A nanobody against excinuclease ABC subunit C

The surface covered by this nanobody was the exposed edge of a beta strand, together with the helices on either side and the tail of the target chain. The target sequence, possibly a single domain, came from excinuclease ABC subunit C of Algoriphagus. All structures and binding effects described here were calculated, and none was tested at the bench.

Target sequence: MPCYFYILYSTKLDKFYVGHTCEDLGERVRKHLTNHQGFTSKAKDWELVYFEEYNDKKEAFSRERQVKSWKSKKRIKELIESKS

Starting nanobody: QVQLVESGGGLVQAGGSLRLACIASGRTSDLLIVAWFRQAPGKEREFVAAINWITGTTYYGESVKGRFTISRDNAKNTVYLQMNRLKPEDTAVYFCAARGAWLSRLDRPESYNFWGQGTQVTVSS

Predicted starting complex, target first:
Amino acid sequence: MPCYFYILYSTKLDKFYVGHTCEDLGERVRKHLTNHQGFTSKAKDWELVYFEEYNDKKEAFSRERQVKSWKSKKRIKELIESKS
Amino acid sequence: QVQLVESGGGLVQAGGSLRLACIASGRTSDLLIVAWFRQAPGKEREFVAAINWITGTTYYGESVKGRFTISRDNAKNTVYLQMNRLKPEDTAVYFCAARGAWLSRLDRPESYNFWGQGTQVTVSS
Repeated sequence: MPCYFYILYSTKLDKFYVGHTCEDLGERVRKHLTNHQGFTSKAKDWELVYFEEYNDKKEAFSRERQVKSWKSKKRIKELIESKS
Repeated sequence: QVQLVESGGGLVQAGGSLRLACIASGRTSDLLIVAWFRQAPGKEREFVAAINWITGTTYYGESVKGRFTISRDNAKNTVYLQMNRLKPEDTAVYFCAARGAWLSRLDRPESYNFWGQGTQVTVSS
């Protein structure tokens, strides 16, 4: 059962959203786009731009907390751009 | 490692149709964007279409919009390009390309890390 750390980007807002999930990643993103509440409801153009797969929810959650702790758009951009 | 193999190219009369396939193998679990580019002799590679492997969102170049359709079959690790109403100017080598993340423009070849060897499409008048 795979879990994911993932990053969404909104060009309209010029903002990143960082999350994790153990459900199907495509379905999780679809829920963000139909969500009437929360941070991602502020735009309709969120796109999945990055993800990492983990076998363990704890690892995916730990990665999310790590990246959120950067509080840095620059470091998030560097992470995304470094992926092959 | 990701390997991409194109198939389905050939000779077709103007007005005809052709379906290309791009089969991905290796570490495909990391792929996010898969795209088609084409290159005619003496020209630079031109963006044709792209699809987000995870979400299914599609993007098209203006010269093919309405005639070509990109789709995916995740169970077969395959992306398809359905080409309808083909014209002689569609003649080119068609390349499959992919990457695991994106923030740059999808229509630039330098945005892609993995490339197939290409398949020839020739449209006769």

Residues are numbered consecutively along each chain, without an antibody numbering scheme. At the outset, the binder's CDR1 and CDR2 covered the target strand from Glu47 to Phe51, while CDR3 reached from that strand to the helix bearing Lys77, Ile80 and Lys83. Each mutant was compared with the parent sequence, meaning the best design up to that point.

The first mutant combined L32N in CDR1 with L103I in CDR3, and computed binding fell sharply. Leu32 had rested on the target's Leu48, Val49 and Phe51, and Leu103 on its Tyr9, Phe16, Lys77 and Ile80. The mutant could not be placed reliably. A polar asparagine seems ill suited to a greasy patch, though either mutation could have been responsible.

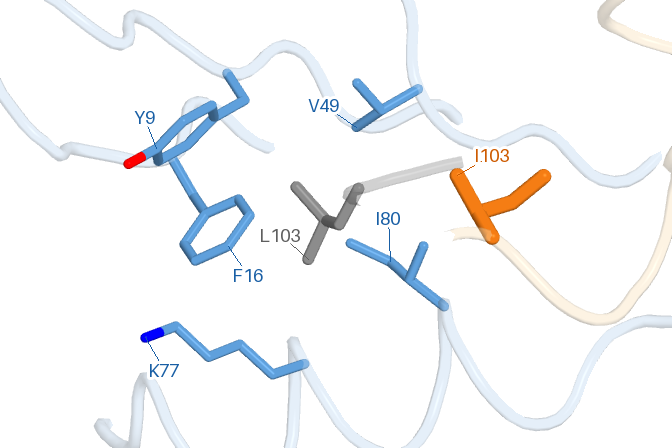
L103I is laid onto the parent's pose near target Tyr9, Phe16, Lys77 and Ile80, with the old side chain gray, the new one orange and target residues blue. Here and below, any dashes link polar atoms that lie close in one sampled model; the description keeps to bonds found in a majority of the models.

G100T, in CDR3, was predicted to diminish binding. Glycine had made a backbone hydrogen bond to the target's Lys83. Threonine kept it and added packing and hydrogen bonding to the same residue, so the contacts did not explain the loss.

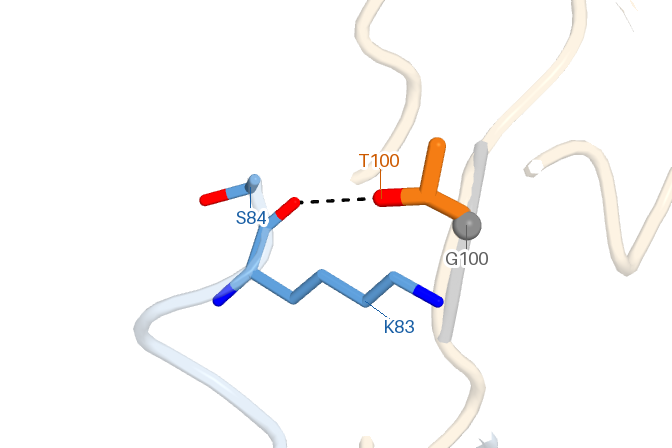
G100T is shown beside target Lys83 and Ser84.

Next door, A101T was strongly disfavored by the calculation. Alanine had nestled against the target's Ile80 and Lys83. Threonine added hydrogen bonds to Ser84 and the Ile80 backbone, but the binder's Gly100 lost its bond to Lys83, suggesting that the branched side chain displaced the loop.

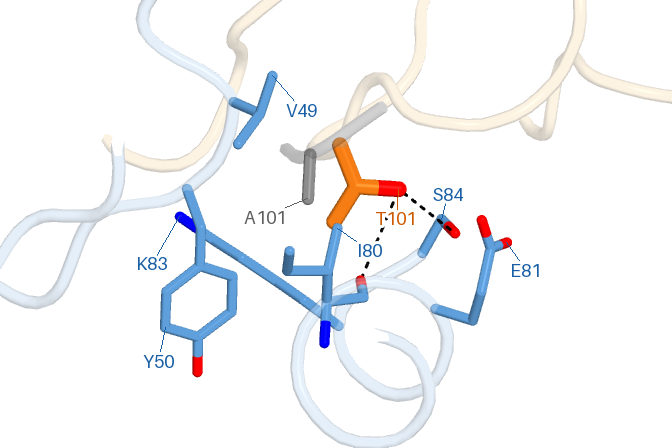
A101T is shown with target Ile80, Lys83 and Ser84.

With T57H in CDR2 and N113L in CDR3, computed binding went up. Thr57 had made no lasting contact, whereas histidine hydrogen-bonded to the target's Glu47. Leu113 only grazed the target's Ser84, against which asparagine had packed. The new bond is a plausible explanation, but neither mutation was tested alone. Both entered the parent sequence.

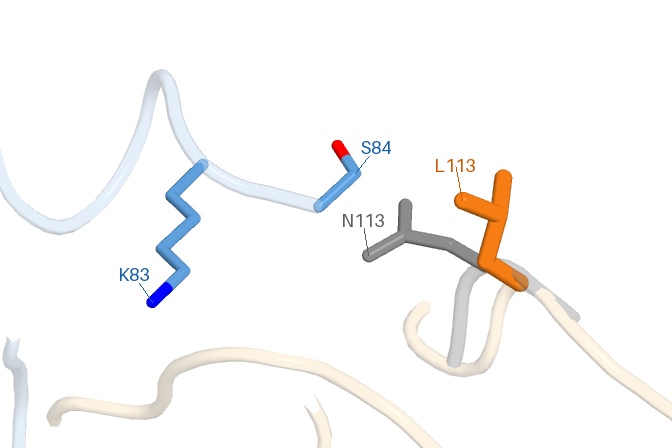
N113L is shown near target Lys83 and Ser84.

Pairing L32F with T55L made predicted binding much weaker, and no dependable pose emerged. Thr55, in CDR2, had packed against the target's Val29 and Leu48. Both replacements were larger and may have crowded the area around Leu48.

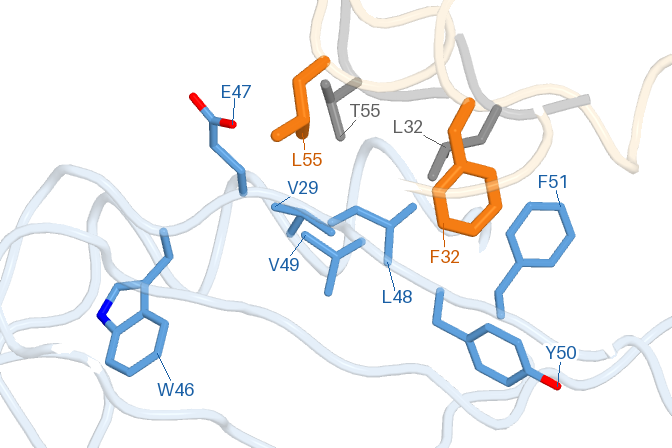
L32F and T55L are shown with target Val29, Leu48, Val49 and Phe51.

The calculation disfavored L103K. Lysine abandoned leucine's largely hydrophobic contacts for a salt bridge with the target's Glu81. The binder's Arg99 gained hydrogen bonds to the target backbone, while its Trp102 lost one to Leu48. The new polar contacts apparently did not repay the lost packing.

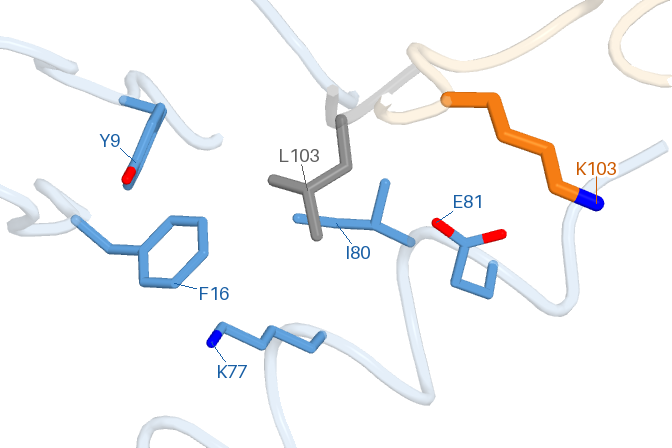
L103K is shown with target Lys77, Ile80 and Glu81.

W102R, together with the reversion L113N, was predicted to diminish binding greatly. Trp102 had lain on the target's Glu47 and Val49 and hydrogen-bonded to the Leu48 backbone. Arginine kept the main-chain bond to Val49 and formed a salt bridge with Glu47, but the binder's His57 and Tyr59 lost contacts with that glutamate, and Gly100 lost its bond to target Lys83. Asn113 regained packing on target Ser84. Arginine may have disturbed the arrangement around Glu47, although its effect was not isolated.

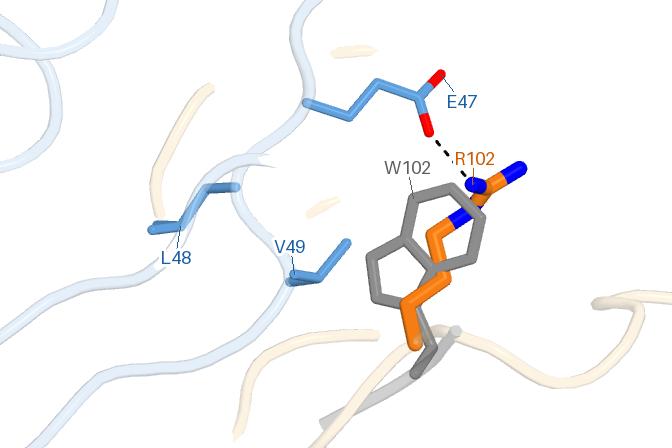
W102R is shown against target Glu47, Leu48 and Val49.

Computed binding went down for W102Y with L103T. Tyrosine preserved tryptophan's packing and main-chain bond, but not the bond to target Leu48, and the binder's His57 and Tyr59 again lost contacts with Glu47. Threonine, probably too short, had no steady partner. Either change could have contributed.

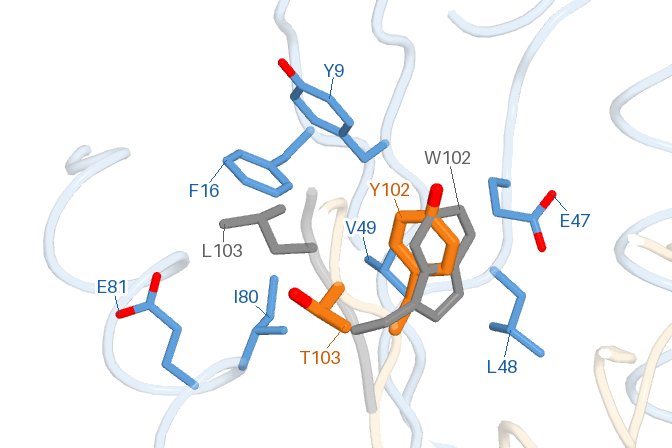
W102Y and L103T are shown with target Phe16, Glu47, Val49 and Ile80.

Predicted binding was far weaker in the mutant carrying Y59E and G100A. Tyr59, in CDR2, had packed on and hydrogen-bonded to the target's Glu47. Glutamate made no lasting contact, perhaps repelled by the like charge, and His57 lost its bond too. Ala100 packed on the target's Lys83 without glycine's backbone bond, while the binder's Ala101 slipped off that lysine.

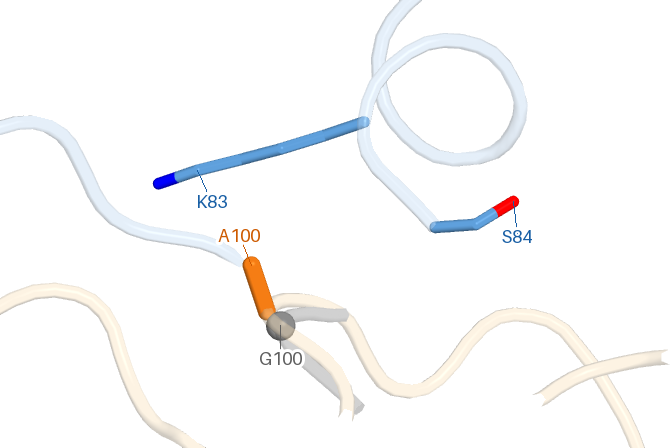
G100A is shown beside target Lys83 and Ser84.

L32Y on its own sent computed binding steeply down, leaving no trustworthy pose. The space over the target's Leu48, Val49 and Phe51 probably could not accommodate a rigid ring in place of leucine.

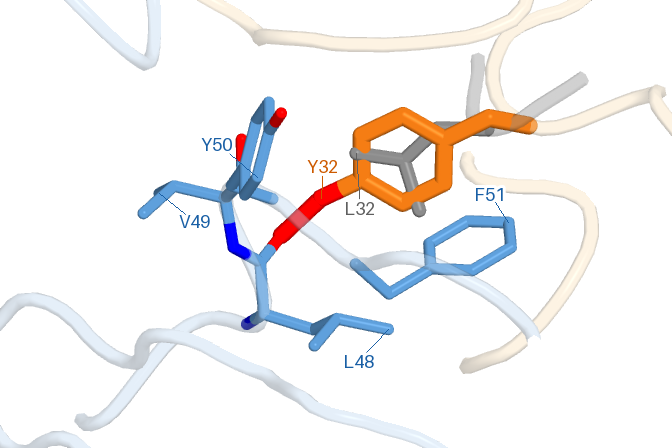
L32Y is shown by target Leu48, Val49 and Phe51.

L103Q was disfavored by the calculation. Glutamine merely brushed the target's Ile80 and Glu81. As with lysine, the binder's Arg99 gained hydrogen bonds and Trp102 lost its bond to target Leu48, again suggesting that a polar side chain was a poor trade for leucine.

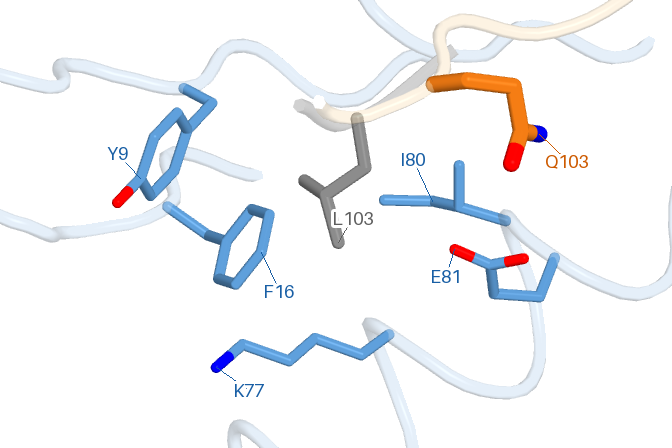
L103Q is shown with target Lys77, Ile80 and Glu81.

I54P, in CDR2, was predicted to boost binding. Isoleucine had touched the target's Leu25, Leu48 and Phe51, and proline retained the leucines. The binder's Leu103 exchanged target Tyr9 for Glu81, and Trp102 lost its bond to Leu48. These contacts offered no clear reason for the gain, though proline may have stiffened the loop in a useful shape. It joined the parent sequence.

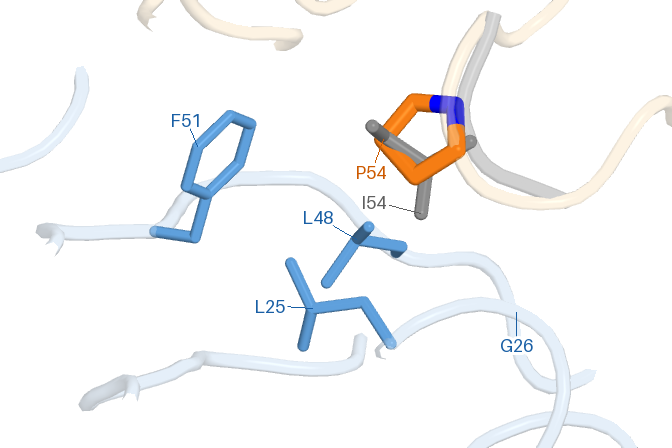
I54P is shown against target Leu25, Leu48 and Phe51.

Combining H57M and Y59K lowered computed binding substantially. Both original residues had hydrogen-bonded to the target's Glu47. Methionine only skimmed the target's Leu33, Trp46 and Glu47, and although lysine made a salt bridge to Glu47, the binder's Gly100 lost its bond to Lys83. Charge pairing seemed unable to replace the histidine and tyrosine together.

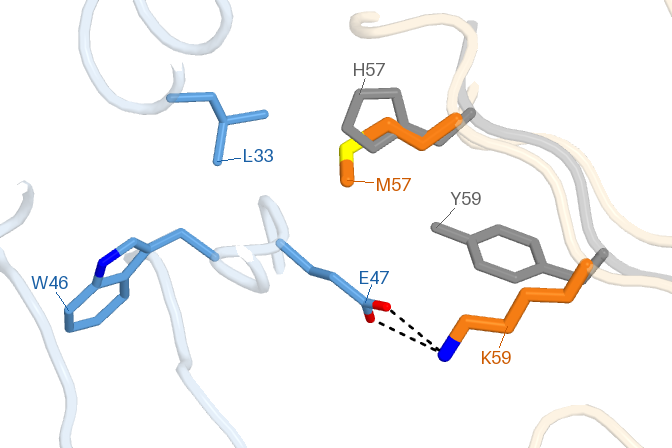
H57M and Y59K are shown with target Leu33, Trp46 and Glu47.

The calculation heavily disfavored L32W. Like the other aromatic replacements for Leu32, it yielded no reliable pose, consistent with a tight limit on size against the target strand.

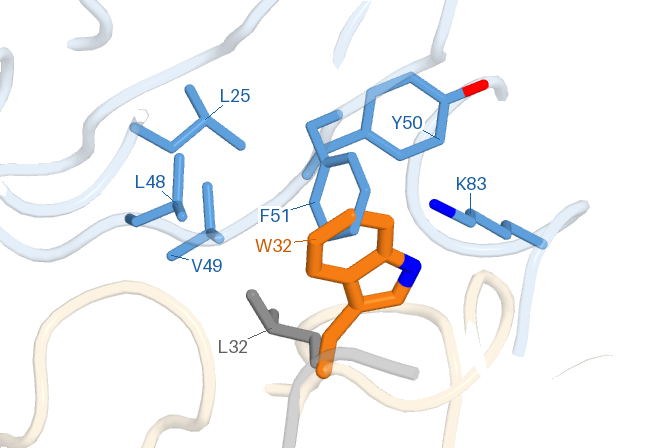
L32W is laid onto the parent's pose near target Leu48, Val49 and Phe51.

With G100F, predicted binding was stronger. Phenylalanine gave up glycine's backbone bond and packed against the target's Lys83, while the binder's Leu113 settled onto Ser84. A broad ring may cover lysine's hydrocarbon stem better than threonine or alanine could, so their results need not have reflected a lack of room. Phe100 was carried forward in the parent sequence.

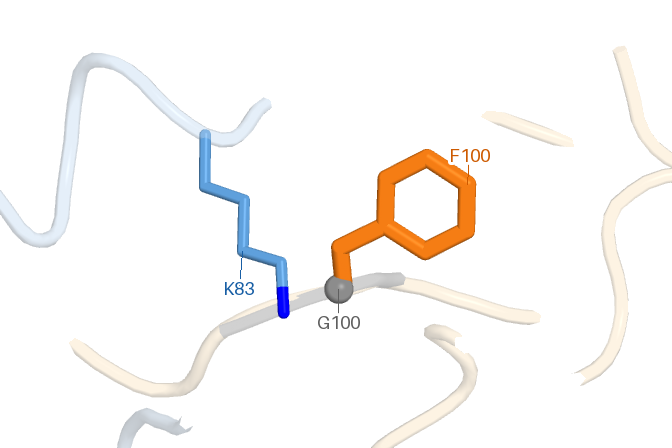
G100F is shown against target Lys83.

L103K, made again in this new background, sent computed binding down. Leucine by now packed on the target's Lys77 and Glu81. Lysine kept Glu81 and hydrogen-bonded to the Lys83 backbone, but left Lys77, and the binder's Asp30 lost its packing on Lys83. Nonpolar packing again appeared to be worth more.

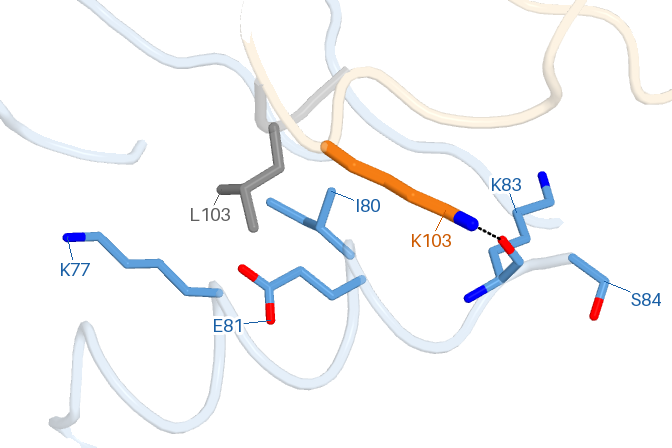
L103K is shown with target Lys77, Glu81 and Lys83.

N52F, in CDR2, was predicted to diminish binding severely, and its pose was uncertain. Asparagine had hydrogen-bonded to the backbone of the target's Leu48. Phenylalanine's side chain cannot do that, and its bulk may also have obstructed the strand edge.

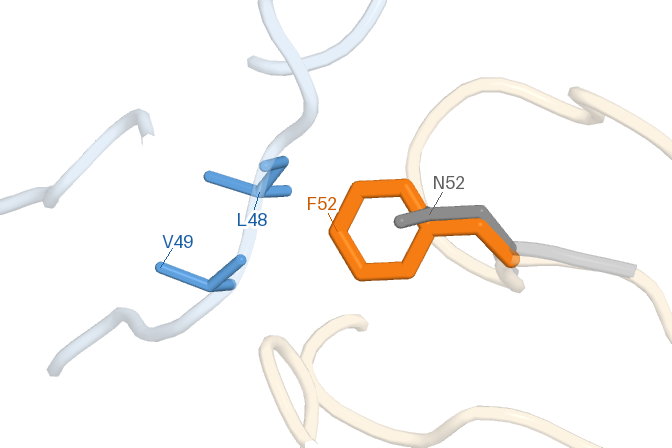
N52F is laid onto the parent's pose near target Leu48 and Val49.

P54M with F100R gave weaker predicted binding. In this parent, proline touched the target's Phe51 as well as Leu25 and Leu48; methionine kept these and added Tyr4. Arginine still packed on the target's Lys83, but the binder's Leu113 came off Ser84. A looser loop or a positive charge beside lysine could each explain the decline.

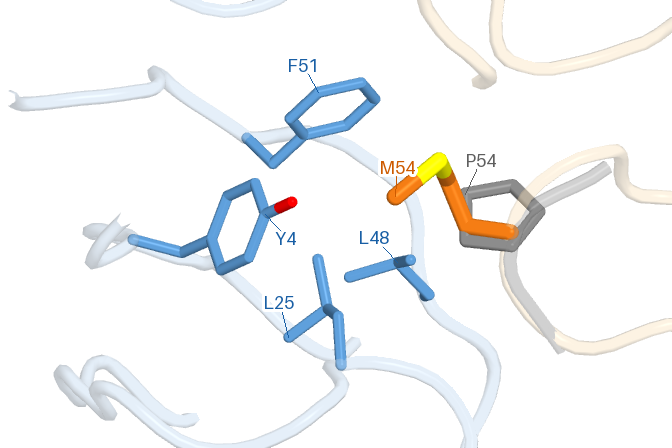
P54M is shown with target Tyr4, Leu25, Leu48 and Phe51.

The best design overall therefore carried I54P, T57H, G100F and N113L. Its predicted binding was far stronger than that of the starting nanobody, and its interface was modeled with confidence.

Final nanobody: QVQLVESGGGLVQAGGSLRLACIASGRTSDLLIVAWFRQAPGKEREFVAAINWPTGHTYYGESVKGRFTISRDNAKNTVYLQMNRLKPEDTAVYFCAARFAWLSRLDRPESYLFWGQGTQVTVSS

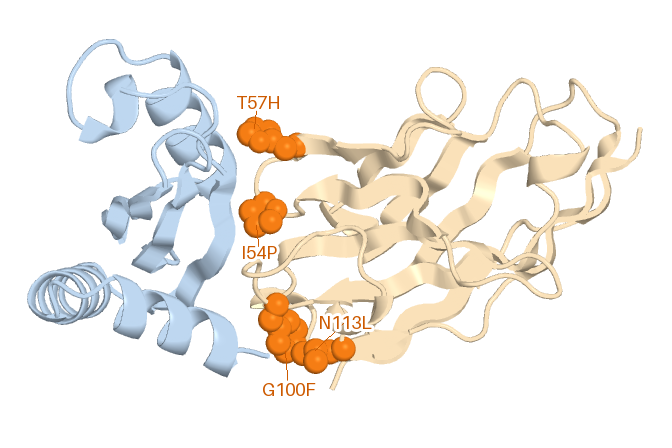
The whole final complex is shown with the target pale blue, the binder pale orange and the side chains that differ from the start as orange spheres.

Along the target strand, the predictions favored a close fit: binder Leu32 on Leu48, Val49 and Phe51, with Pro54 and Thr55 covering the neighboring hydrophobic surface. They favored the small polar Asn52 at the Leu48 backbone, the aromatic Trp102 lying on Glu47 and Val49, and hydrogen bonds from binder His57 and Tyr59 to Glu47. At the target's terminal helix, they favored an aromatic ring at binder position 100 against Lys83, which also formed a salt bridge with binder Asp30, along with a small Ala101 on Ile80 and a nonpolar Leu103 on Lys77 and Glu81. Binder Leu113 rested on Ser84, though its own benefit was unproven.

The calculations argued against aromatic bulk at binder positions 32 and 52, threonine at 100 or 101, and polar replacements at 103. They also disfavored every mutant that put a charged residue at 59 or 102, even when it made a salt bridge, although those mutations always came with another.